Side-chain substitutions in a minibinder against Aquicella VirK

The target was the VirK protein of Aquicella, or possibly one domain of it.

Target sequence: MKIHSIGLKAAALVTGFISPVCMASQALTSYDQLLQALHQGDDVKAIVYFDKCVLKPLPGIKMLKAESDTGGTSTRINFSIFSHYKVKTDAGQERYVIATSNTILTEHAALGLVHAYGRLRVYEDNSAEFHAAYYDAKTYALKGGANYLCRISSGADDGAVVLKE

Starting sequence of the 67-residue minibinder: QPESQKEWLLRMMQKYMEEMFEEFFRMFEERIKENGGDSEEMAELLKELQEYIQMFQEQYQWFMRNQ

The site on the target comprised Asp51 to Gly60, running from helix through strand into loop, together with Met63, the strand Leu149 to Arg151 and the loop Asp157 to Ala160. All structures and binding changes were computed, and none was measured in a laboratory.

Trial 1. F56Y added a hydroxyl in the binder's second helix, where Phe56 had no assignable contacts because the starting design lacked a reliable pose. The variant was predicted to bind better and became the working design. Tyr56 lay against target Leu55 and hydrogen-bonded to its backbone, so a polar tip on this ring may have helped settle the pose.

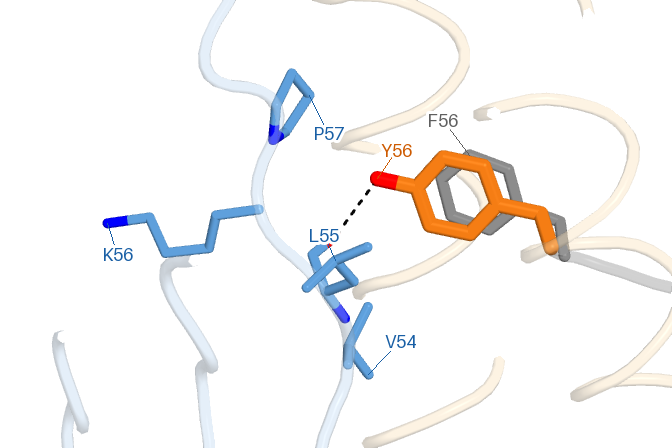
Close-up of F56Y, with the old side chain gray, the new one orange and target Val54 to Pro57 blue. Throughout, dashed lines are the polar contacts of just the one model drawn; a bond that most other predictions lack is treated as absent in the text.

Trial 2. Q5N+L9A shortened two first-helix side chains. Gln5 had hydrogen-bonded to the backbone of target Lys52 and touched Asp158 and Gly159; binder Leu9 had covered target Lys52 to Val54. A predicted gain followed, and both were kept. Asn5 retained the hydrogen bond and Ala9 only grazed target Val54, while binder Trp8, Gln59 and Phe63 gained contacts. Less bulk perhaps let the helices reseat, though neither substitution was tested alone.

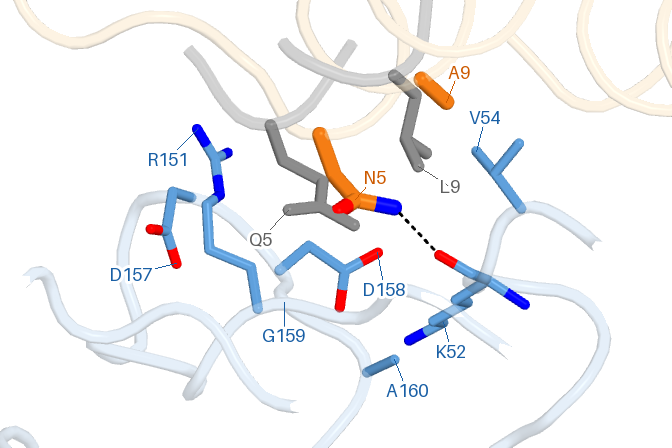
Q5N+L9A beside target Lys52, Val54, Arg151 and Asp157 to Ala160.

Trial 3. W62Y replaced a second-helix tryptophan resting on target Asp51. Predicted binding was essentially unchanged, and the working design stood. Tyr62 kept that contact and added a hydrogen bond to the aspartate, which may merely have replaced one to water.

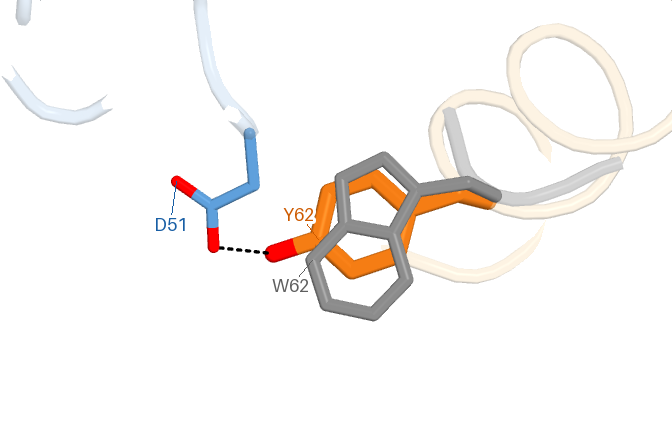
W62Y next to target Asp51.

Trial 4. S4N+Y52F altered Ser4, a loop residue whose backbone hydrogen-bonded to target Arg151, and second-helix Tyr52, which touched target Pro57, Leu58 and Met63 and bonded to the Leu58 backbone. The prediction stayed about level, and neither was adopted. Asn4 preserved its bond, whereas Phe52 lost target Leu58. New packing elsewhere on target Ile61 possibly offset losses there and at Pro59.

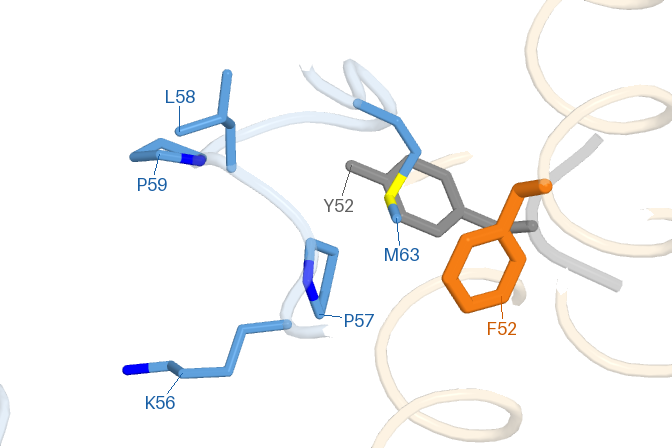
Y52F with target Lys56 to Pro59 and Met63.

Trial 5. S4G removed the side chain from the serine bonded to target Arg151. No appreciable change was predicted, so serine stayed. Gly4 hardly reached the arginine, suggesting that this bond was dispensable.

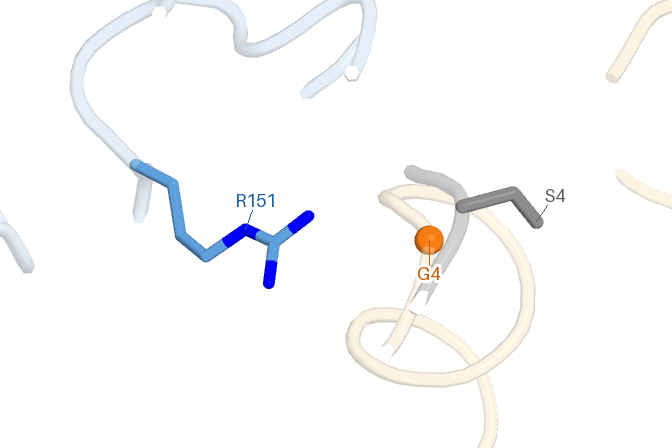
S4G beside target Arg151.

Trial 6. M55L+F63M changed two second-helix residues: Met55, which touched target Leu55 and Met63, and Phe63, which touched target Lys52. The pair was predicted to bind about equally well and was set aside. The new leucine retained only target Met63, and the new methionine brushed target Asp51 and Cys53. Added packing by binder Trp62 may have compensated.

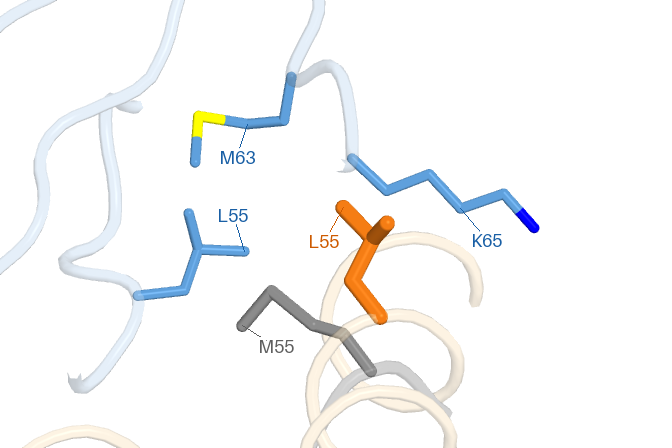
M55L among target Leu55, Met63 and Lys65.

Trial 7. A9K+Y52V replaced the alanine grazing target Val54 and the tyrosine spanning target Pro57, Leu58 and Met63. The predicted loss was large, and both were discarded. Lys9 hydrogen-bonded to the backbone of target Asp51 and Cys53, but Val52 reached only target Met63, and binder Glu48 and Tyr56 lost contacts. Crowding by lysine or valine's poor suitability for helices could have been responsible.

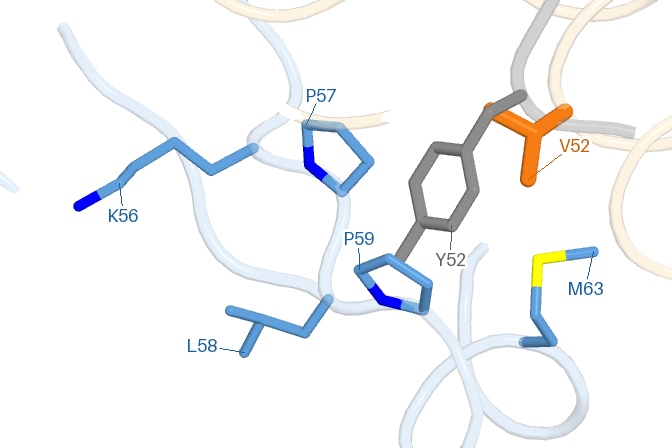
Y52V facing target Lys56 to Pro59 and Met63.

Trial 8. Y16E+F24Y changed two first-helix rings. Tyr16 had lain across target Val54, Lys56, Pro57 and Leu149, and binder Phe24 against target Pro59. Predicted to bind better, this became the working design. Glu16 formed a salt bridge with target Lys56 and still touched Leu149, while binder Tyr24 had no lasting contact. Charge pairing was the plausible cause, although the trial did not isolate it.

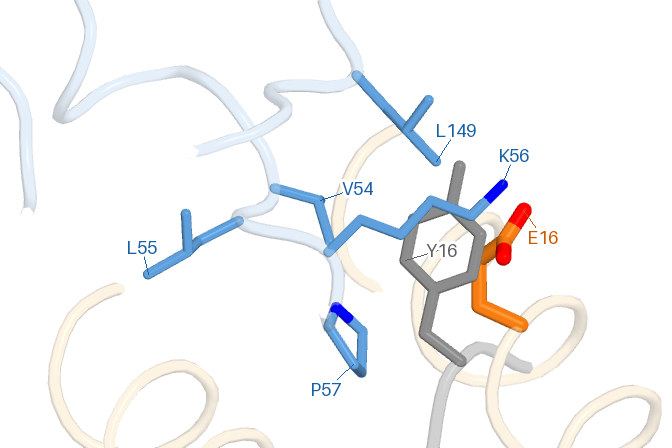
Y16E with target Val54 to Pro57 and Leu149.

Trial 9. W62Y+F63Y replaced Trp62, which now both touched target Asp51 and hydrogen-bonded to its backbone, and binder Phe63, which leaned on target Lys52. Neither gain nor loss was predicted, and the working design remained. Tyr62 bonded to target Asp51, and binder Tyr63 to the target backbone from Asp51 to Cys53. The cost of dehydrating these groups may have cancelled the benefit.

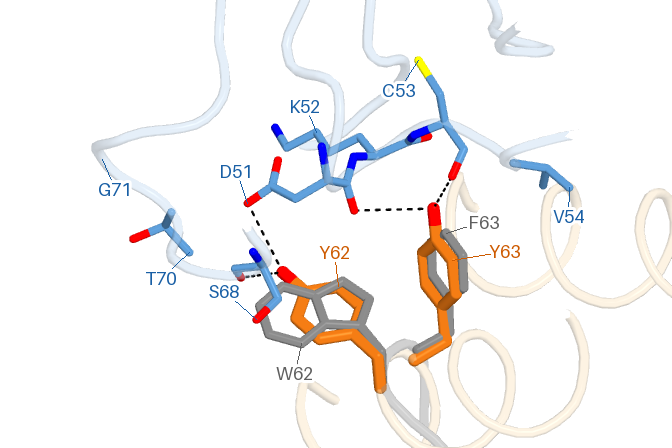
W62Y+F63Y near target Asp51 to Val54, Ser68, Thr70 and Gly71.

Trial 10. W62Y alone again replaced the tryptophan on target Asp51. Predicted binding held about steady, and Trp62 was retained. Tyrosine traded a bond to the aspartate's backbone for one to its side chain, apparently an even exchange.

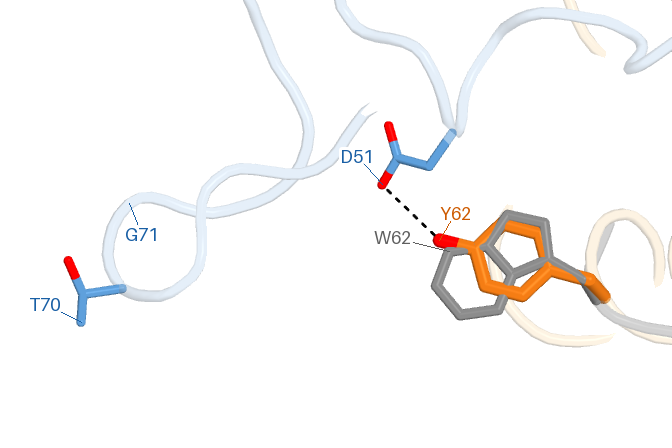
W62Y with target Asp51, Thr70 and Gly71.

Trial 11. E3D+A9P changed loop residue Glu3, which held target Arg151 by a backbone hydrogen bond and a salt bridge, and binder Ala9, at the edge of target Val54. The variant was predicted to bind far worse and was dropped. The shorter Asp3 lost the salt bridge, Pro9 still skimmed the valine, and binder Asn5 lost its bond to target Lys52. Proline may have distorted the first helix, but the missing charge pair could also have mattered.

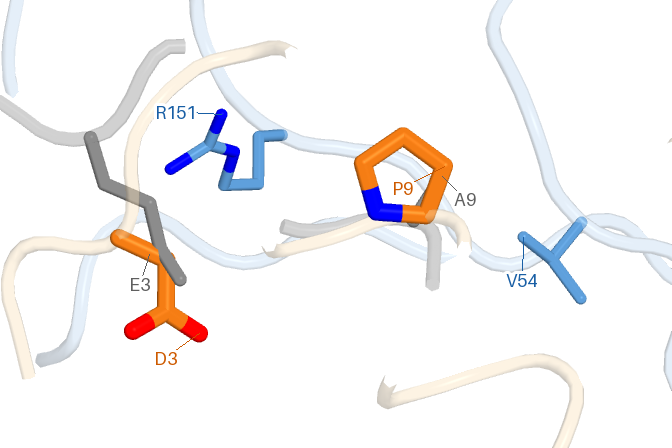
E3D+A9P beside target Val54 and Arg151.

Trial 12. E48L+Y56K replaced second-helix Glu48, in faint contact with target Pro59 and Gly60, and binder Tyr56, by now resting on target Pro57. A large predicted loss ruled the pair out. The binder could no longer be placed reliably, leaving no contacts to explain the result, though removal of the ring was a reasonable suspect.

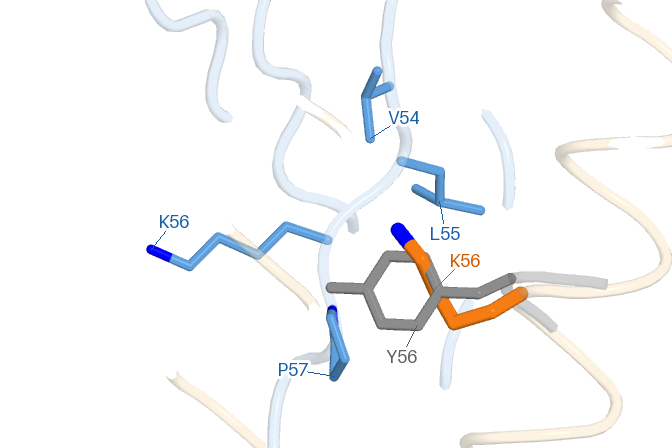
Y56K laid onto the earlier design's pose, with target Val54 to Pro57.

Trial 13. S4T+Y56R exchanged the serine bonded to target Arg151 and the tyrosine on target Pro57. Binding was predicted to be worse, and neither was kept. Thr4 preserved its bond. Arg56 hydrogen-bonded to the backbone of target Leu55 but left the proline, and binder Glu16 lost its salt bridge. A hydrogen bond alone seemingly could not replace tyrosine's fit.

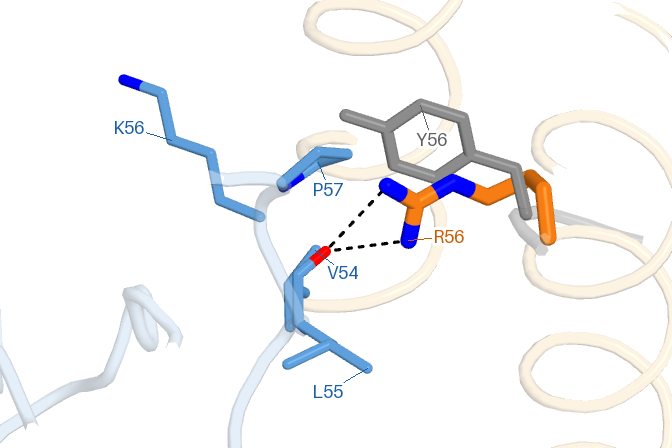
Y56R alongside target Val54 to Pro57.

Trial 14. M13K+Y56W altered a first-helix methionine touching target Val54 and the same tyrosine on target Pro57. The result was a large predicted loss, and the working design stood. No dependable pose emerged, so a charge against the valine and an oversized ring both remained conjectural causes.

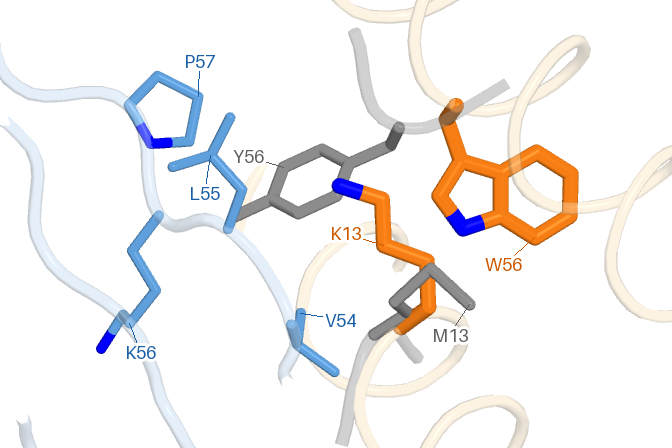
M13K+Y56W near target Val54 to Pro57.

Trial 15. Y52N removed a ring that now contacted target Pro57 and Pro59. The variant was predicted to bind much as before and was not adopted. Asn52 still touched target Pro57, as phenylalanine had and valine had not, hinting that this contact mattered more than aromaticity.

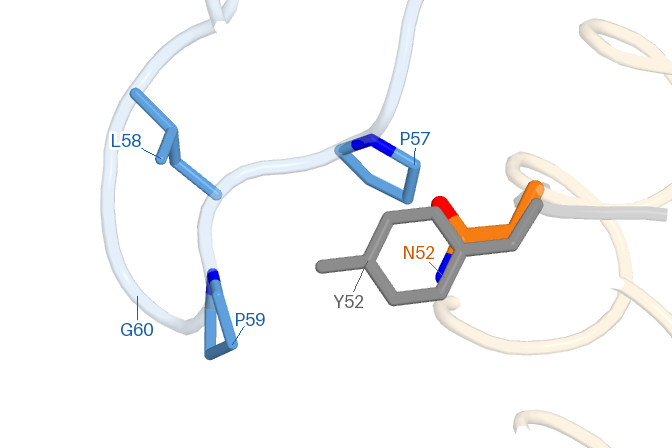
Y52N beside target Pro57 to Gly60.

Trial 16. M12T+M13I replaced two first-helix methionines, Met12 scarcely reaching target Val54 and binder Met13 lying against it. The pair brought a predicted gain and was kept. Both new residues packed against target Val54, and binder Thr12 also met target Leu149. Compact, branched side chains probably fitted this nonpolar patch with less loss of freedom, though their separate shares were unknown.

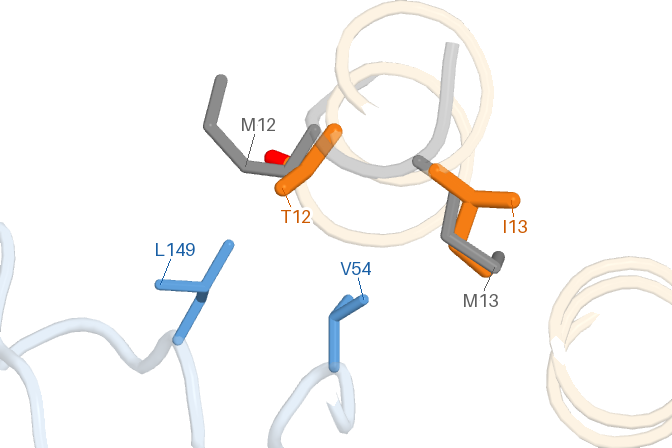
M12T+M13I with target Val54 and Leu149.

The best design overall carried Q5N+L9A+M12T+M13I+Y16E+F24Y+F56Y. It was predicted to bind far better than the start, with a confidently modelled interface.

Final sequence: QPESNKEWALRTIQKEMEEMFEEYFRMFEERIKENGGDSEEMAELLKELQEYIQMYQEQYQWFMRNQ

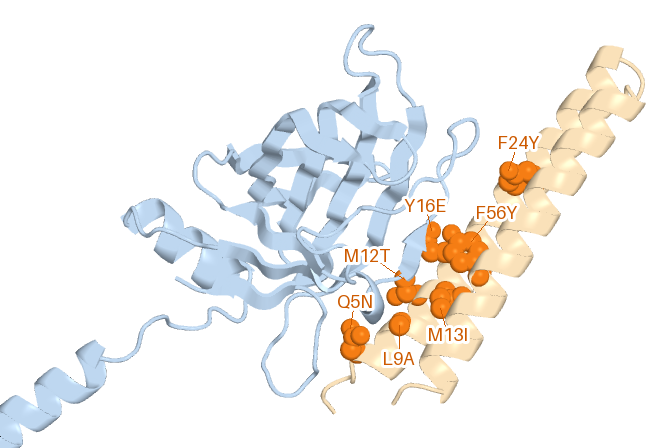
The whole final complex, with the target pale blue, the binder pale orange and side chains that differ from the start as orange spheres.

The predictions favored a binder that covered target Val54 and Leu149 with nonpolar surface, supplied by its Trp8 and the compact Thr12 and Ile13. Glutamates flanked this patch, binder Glu3 pairing with target Arg151 and binder Glu16 with target Lys56. The binder's amide residues Asn5 and Gln59 hydrogen-bonded to the target backbone, and its position 9 was small. On the second helix, tyrosine was preferred at 56, joining binder Tyr52 and Met55 around target Pro57. Binder positions 4, 52, 55, 62 and 63 tolerated some variation, and extra hydrogen bonds from the last two brought no predicted gain. On the evidence of paired substitutions only, the changes to avoid were lysine, arginine or tryptophan at 56, lysine or proline at 9, lysine at 13, valine at 52 and a shortened acid at 3.